# Mutating a minibinder against the molybdopterin synthase catalytic subunit

The binder covered an exposed β-strand of the bacterial molybdopterin synthase catalytic subunit, together with the helices on either side. All structures and effects described here were predicted by a model, and none was tested in the laboratory.

Target: MVIVSKDPIDPATMFEKIEKSRGGSVLLHYAVVKQKVGSSVSEGIHFERVGDMEGELSAISSDMKRQWDIEDVLLVRRTGTLELGDIISLVAVSSPSSKDAFEACRHGLERLKGMKTITKAERFL

Starting binder: DDDDDDDDDDNILIVVDPGSAPPRVRAIASPEDGLGLNVSVEEARAYAKAFADRVGLDFEVVQ

Here is the predicted structure of the unmutated complex.
Amino acid sequence: MVIVSKDPIDPATMFEKIEKSRGGSVLLHYAVVKQKVGSSVSEGIHFERVGDMEGELSAISSDMKRQWDIEDVLLVRRTGTLELGDIISLVAVSSPSSKDAFEACRHGLERLKGMKTITKAERFL
Amino acid sequence: DDDDDDDDDDNILIVVDPGSAPPRVRAIASPEDGLGLNVSVEEARAYAKAFADRVGLDFEVVQ
Repeated sequence: MVIVSKDPIDPATMFEKIEKSRGGSVLLHYAVVKQKVGSSVSEGIHFERVGDMEGELSAISSDMKRQWDIEDVLLVRRTGTLELGDIISLVAVSSPSSKDAFEACRHGLERLKGMKTITKAERFL
Repeated sequence: DDDDDDDDDDNILIVVDPGSAPPRVRAIASPEDGLGLNVSVEEARAYAKAFADRVGLDFEVVQ
């Protein structure tokens, strides 16, 4: 399942949604906004949709499920204005193989960082 | 000046292990290539504890 959210991401809700009936490990990776060290102070980070994010996320999810022994994948990407402490992205993987879960999670995160359908813009006062 | 975008995000990995009943929550604080894990053990514990409390699971920190 892939989610593009204008609302704050909640890891507990994502854990409840992910299919995990095979009794394997569940990995949740998320990136959280922090203030940049040594840069101009900004009010927050803004992420703007510039294309078919759901299509790009679905392709990533499909690749993860194809390459590894995965029960389920959740990919969540936040859009809009984010404050310090907000979750930018979440990759959740359930798998009977913890090795496969880690490898798939790494792949998913790498792909999310390279997404072309969303762009970052800093907000200034 | 051409700076590559340096995302100074905190990156957290939480693992829910199925090896017990109920499953246990672990925080991963050790660096892993490609996962960008960059928070202290204390910060990782805080995120994992909050998560475990929200889902009603036991919490255990591992390196």

In the 63-residue starting binder, the first strand paired with target V26–V32. The first helix lay against target P11, A12 and F15, and a loop reached target F102 and R106. Each design was compared with its parent, the best binder up to that point. Residues belong to the binder unless assigned to the target.

## Design 1

With D9Y, D17H, E32S and V55Y, predicted affinity decreased sharply. No reliable binding pose emerged. In the parent, D9 had rested on target A31 and I88, and V55 on target A12 and F15, while D17 and E32 only grazed the surface. A larger residue at 55 may have crowded the target helix.

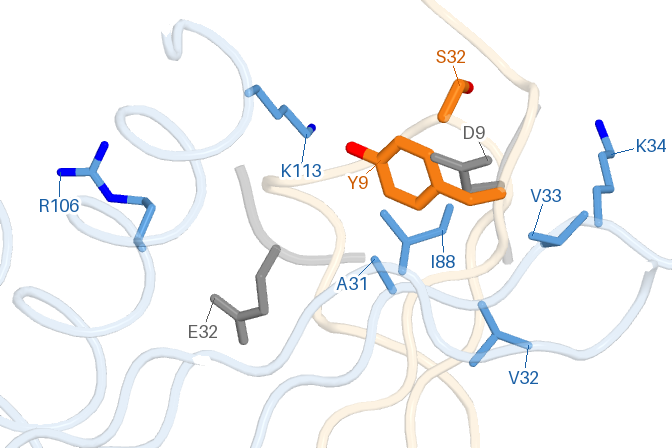
D9Y and E32S near target A31, I88 and R106, with old side chains gray, new ones orange and target residues blue. Each close-up shows one of several predicted models, with close polar atoms joined by dashes; the text counts only contacts that most of the models share.

## Design 2

D8L and Y47M gave a much lower predicted affinity. The complex could not be modelled with confidence. D8 had hardly reached target K34, whereas the ring of helix residue Y47 had lain against target V32. These contacts alone did not account for so large a loss.

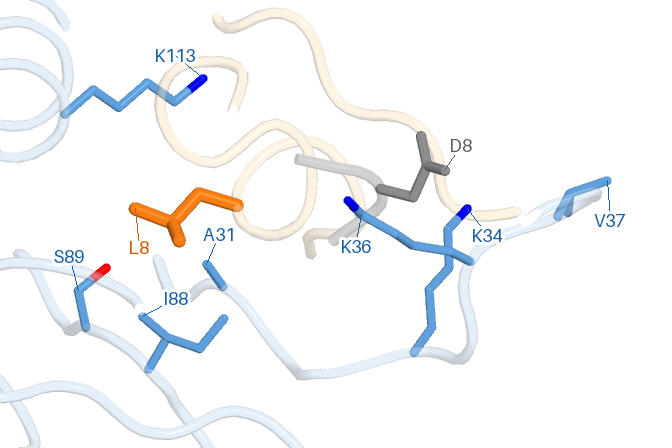
D8L, laid onto the parent's pose, near target K34 and K36.

## Design 3

The design carrying D9E, D10E, I14Y and L37A was expected to be a far weaker binder. Its placement was uncertain. The glutamates preserved charge, and L37 had been marginal to the interface. I14, however, had paired with the backbone of target L28 and pressed against target Y30, where tyrosine may have been too bulky.

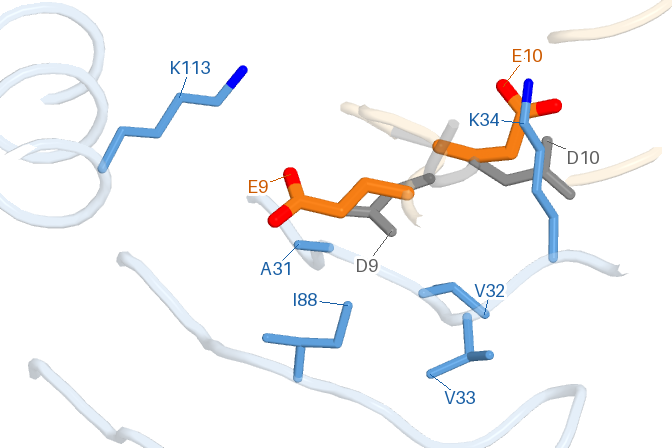
D9E and D10E beside target A31, V32, K34 and I88.

## Design 4

L13F and F51D lowered predicted affinity steeply. No dependable pose was found. Strand residue L13 had contacted target L27, H29 and F102, while helix residue F51 had covered target P11, A12, F15 and L28. Burying aspartate in that nonpolar patch would probably be costly, although the larger ring at 13 could also have contributed.

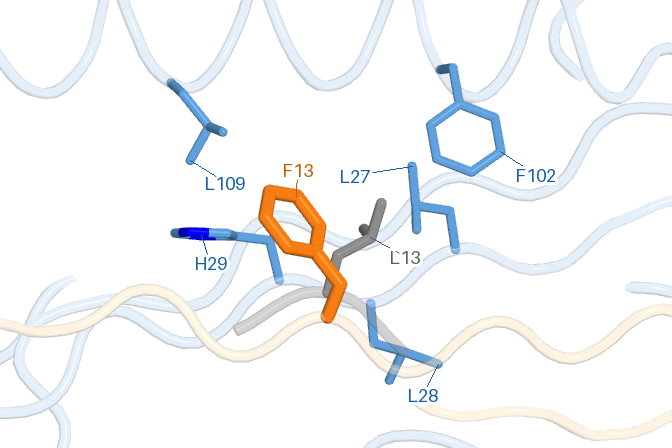
L13F among target L27, H29 and F102.

## Design 5

After D10L, I12Y, L13V and V15I, predicted affinity was much lower. Positions 10 and 12 kept their backbone hydrogen bonds, but Y12 lost side-chain contact with target Y30. The shorter V13 no longer reached target F102, and I15 shifted from target L27 to F102. F51 also lost target L28, suggesting that strand pairing could not compensate for poorer packing.

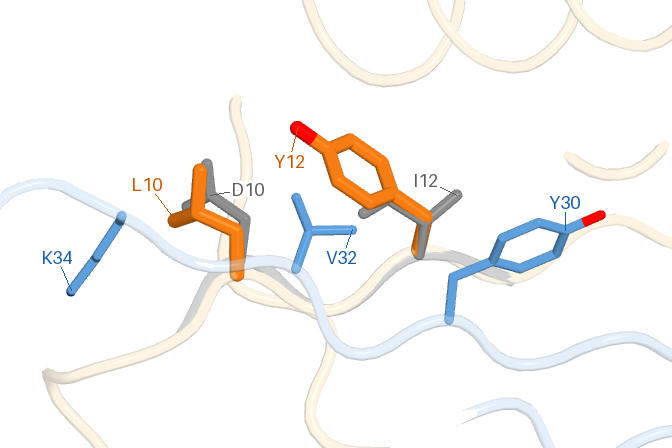
I12Y and D10L beside target Y30, V32 and K34.

## Design 6

Predicted affinity decreased with V16A, D17L and L57A. A16 retained its backbone bond to target V26 and still touched target F15, but A57 lost steady contact with that ring. L17 settled against target S25, and P18 moved from target G23–S25 to K20 and V26. Shortening the hydrophobic side chains around target F15 was a plausible cause.

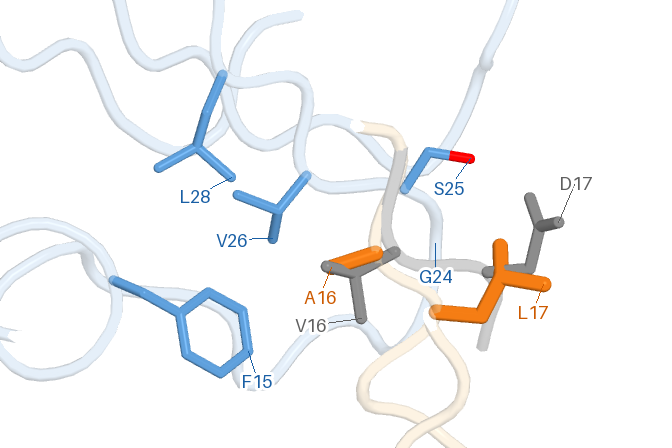
V16A and D17L near target F15, S25 and V26.

## Design 7

I14V, E32P, L35Q and R54N produced a large drop in predicted affinity. The pose became unreliable. The mutations shortened the side chain against target Y30, put proline in a loop and removed the salt bridge from R54 to target D10. Polar glutamine also replaced the leucine lodged among target H29, F102, C105 and R106. Their individual effects could not be separated.

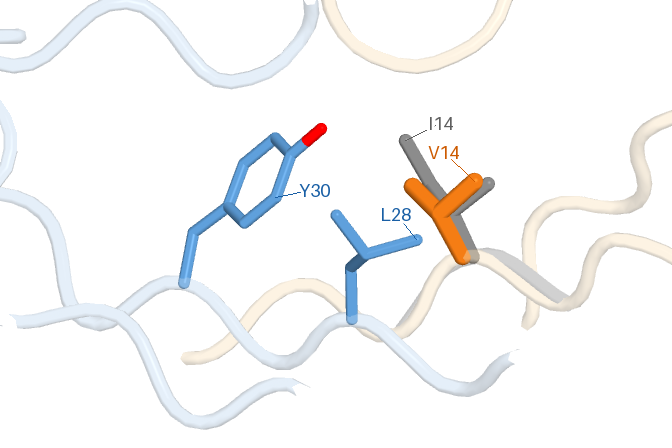
I14V beside target L28 and Y30.

## Design 8

With D6V, Y47L and F51I, the design was expected to bind much more weakly. The model could not place it confidently. D6 had made no lasting contact, so the helix mutations were the likelier cause. Isoleucine at 51 was still hydrophobic, but may not have covered the target's P11, A12, F15 and L28 as the broad ring had.

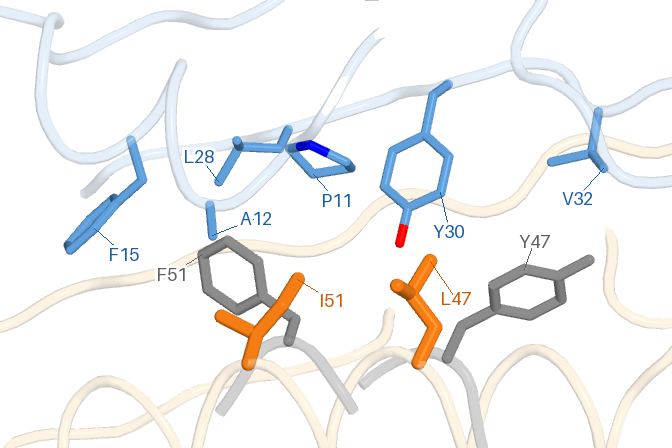
F51I and Y47L, laid onto the parent's pose, near target F15, L28 and V32.

## Design 9

D9Y and I12F increased predicted affinity. Y9 contacted target V32 and I88, where aspartate had touched A31 and I88. F12 preserved the backbone bond to target Y30 and the packing against target Y30 and V32. Aromatic rings plausibly suited these largely nonpolar surfaces. D8 also gained a salt bridge to target K36, and D17 a hydrogen bond to target S25.

This design became the parent. Because design 1 had also contained D9Y, its loss probably involved the other mutations.

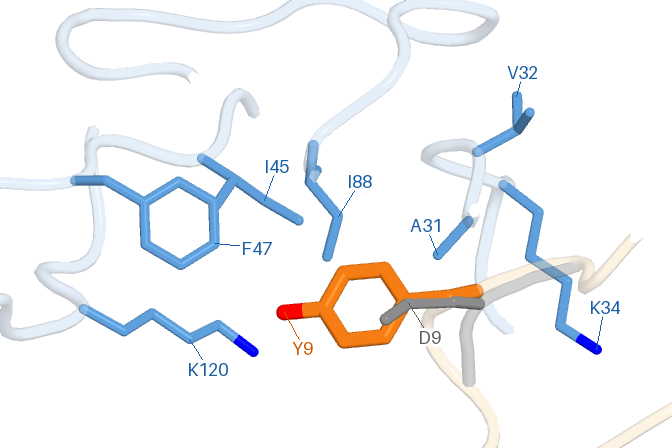
D9Y near target A31, V32 and I88.

## Design 10

Predicted affinity was far lower for I14E, D17S and F51M. No trustworthy pose remained. Glutamate put a charge where isoleucine had met target Y30, serine replaced the aspartate bonded to target S25, and methionine removed the ring at 51. Either hydrophobic site could have been responsible.

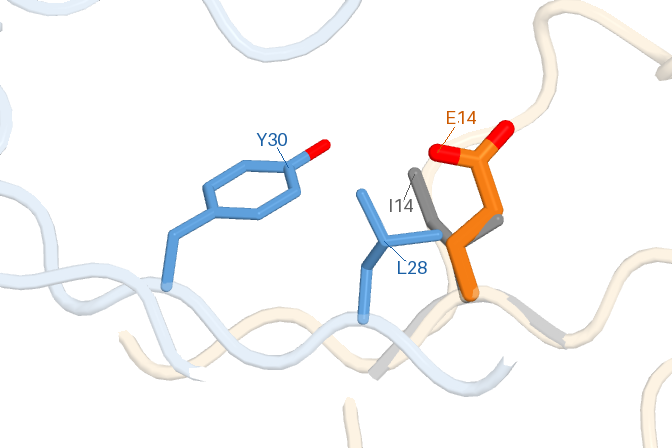
I14E beside target L28 and Y30.

## Design 11

D8P, N11R, F12Y and V55H caused predicted affinity to fall steeply. The binding geometry was unresolved. The mutations replaced D8, salt-bridged to target K36 and K120, and N11, hydrogen-bonded to target H29. They also added polar groups at 12 and 55, which had packed against target V32 and F15, respectively. Tyrosine at 12 and a larger residue at 55 had each appeared in an earlier weakened design.

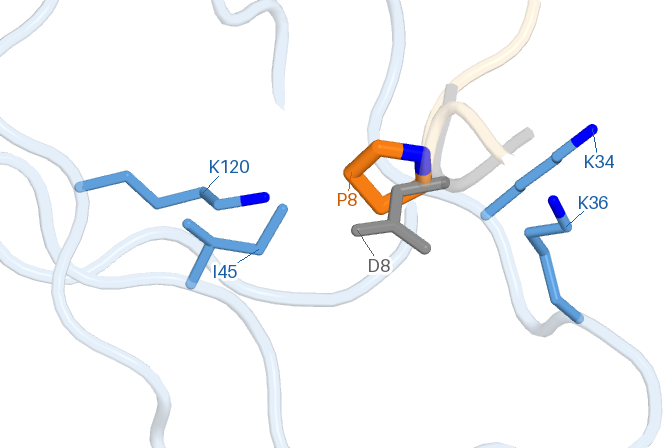
D8P near target K34, K36 and K120.

## Design 12

The combination of D10R, N11R and L35F was expected to be a stronger binder. F35 kept the backbone bond to target H29 and the packing on H29, C105 and R106. It also reached target F102, which L35 had lost in design 9, suggesting that the ring filled this site better.

The arginines were harder to explain. R10 retained strand pairing but gave up a salt bridge to target K34. R11 lost the hydrogen bond to target H29 and gained contact with target A31, while approaching the like-charged target K113. All three mutations were carried forward.

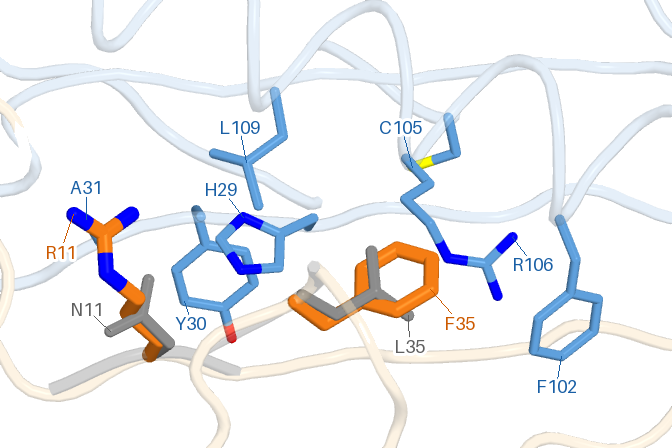
L35F and N11R near target H29, A31, F102 and R106.

## Design 13

With D5E, D6N, D8P and Y47Q, predicted affinity was higher. E5 and N6 made no persistent contacts, where the aspartates had only brushed the target. P8 kept the backbone bond to target K34, shedding the salt bridges to target K36 and K120 but also a possible repulsion from target E122. Q47 hydrogen-bonded to target Y30, which tyrosine had only packed against. That bond may have helped, since methionine and leucine could not offer it.

This design became the parent. With D8P and N11R now both tolerated, F12Y and V55H were the likelier liabilities in design 11.

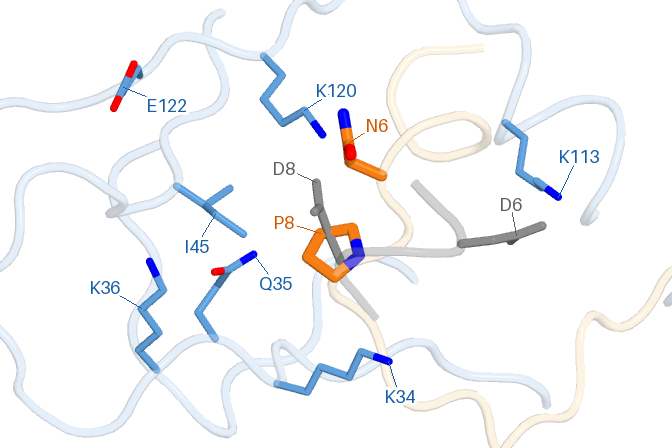
D8P and D6N near target K34, K36, K120 and E122.

## Design 14

P8D, V16P and F35L led to a large decrease in predicted affinity. No convincing pose was obtained. D8 and L35 had both been compatible with earlier parents, which pointed to V16P. Valine had paired with the backbone of target V26, and proline lacks the amide hydrogen that such pairing commonly needs.

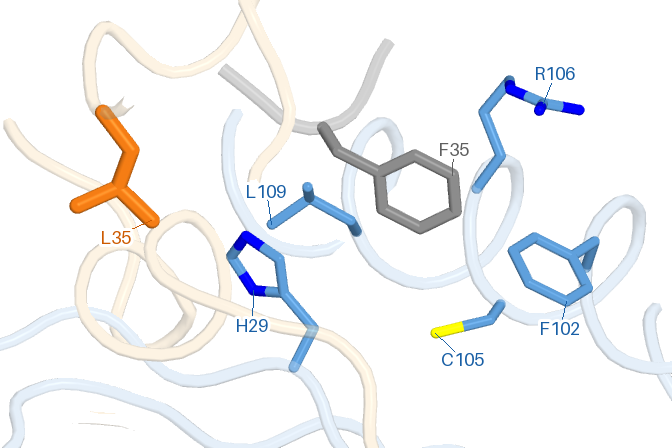
F35L, laid onto the parent's pose, among target H29, F102, C105 and R106.

## Design 15

D7S, I14L and D53E left predicted affinity essentially unchanged. L14 reproduced the backbone bond to target L28 and the packing on target Y30, while positions 7 and 53 stayed peripheral. Y9 lost contact with target A31 and V32, and E32 lost a salt bridge to target R106, without evident net cost. The parent was retained.

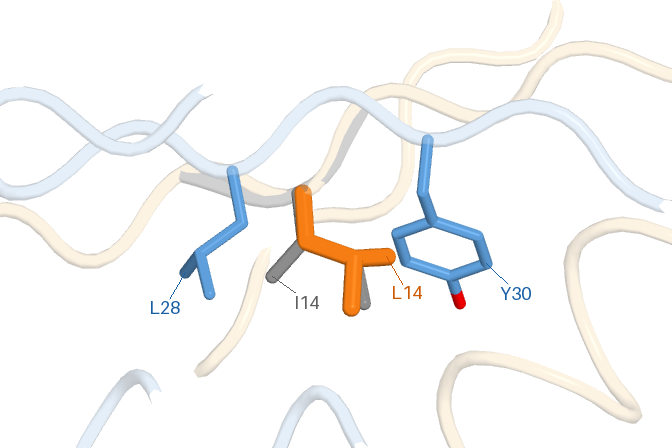
I14L beside target L28 and Y30.

## Design 16

Predicted affinity decreased after P18V and E32V. P18 had touched target G23 and G24; valine extended this to target F15, K20, S25 and V26 and bonded to the G24 backbone. V32 exchanged the salt bridge to target R106 for packing on target F102, and D17 lost its hydrogen bond to target S25. Lost polar contacts or loop rigidity may have outweighed the wider packing, although design 15 had tolerated losing the same salt bridge.

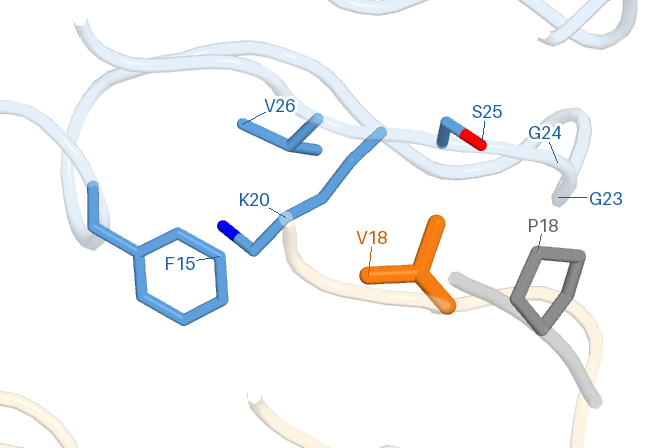
P18V near target F15, K20, G24 and V26.

## The final binder and what the target favored

Design 13 was the best overall, with a confidently modelled interface and a predicted affinity far above that of the starting binder. It carried D5E, D6N, D8P, D9Y, D10R, N11R, I12F, L35F and Y47Q.

Final binder: DDDDENDPYRRFLIVVDPGSAPPRVRAIASPEDGFGLNVSVEEARAQAKAFADRVGLDFEVVQ

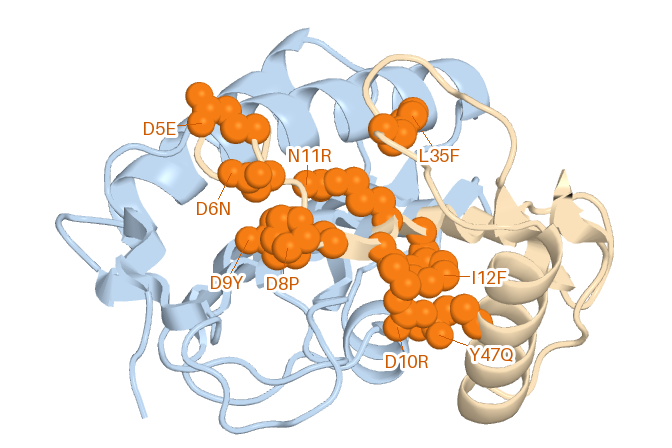
The final complex, with the target pale blue, the binder pale orange and side chains that differ from the start as orange spheres.

The predictions favored a binder strand paired through positions 10, 12, 14 and 16 with target V32, Y30, L28 and V26. Its preferred side chains were largely hydrophobic: tyrosine at 9, phenylalanine at 12, leucine at 13, isoleucine or leucine at 14, and valine at 15 and 16. On one flank, F51, V55 and L57 covered target F15, with R54 bridging to target D10 and Q47 bonding to target Y30. On the other, F35 sat among target H29, F102, C105 and R106. The acidic N-terminal segment tolerated losing charge.

Because mutations were always combined, the cautions remain inferences. The predictions argued against replacing F51, enlarging V55, shrinking the side chains around target F15, or placing tyrosine at 12 or proline at 16. They also disfavored charged or polar side chains at the hydrophobic positions 14 and 35.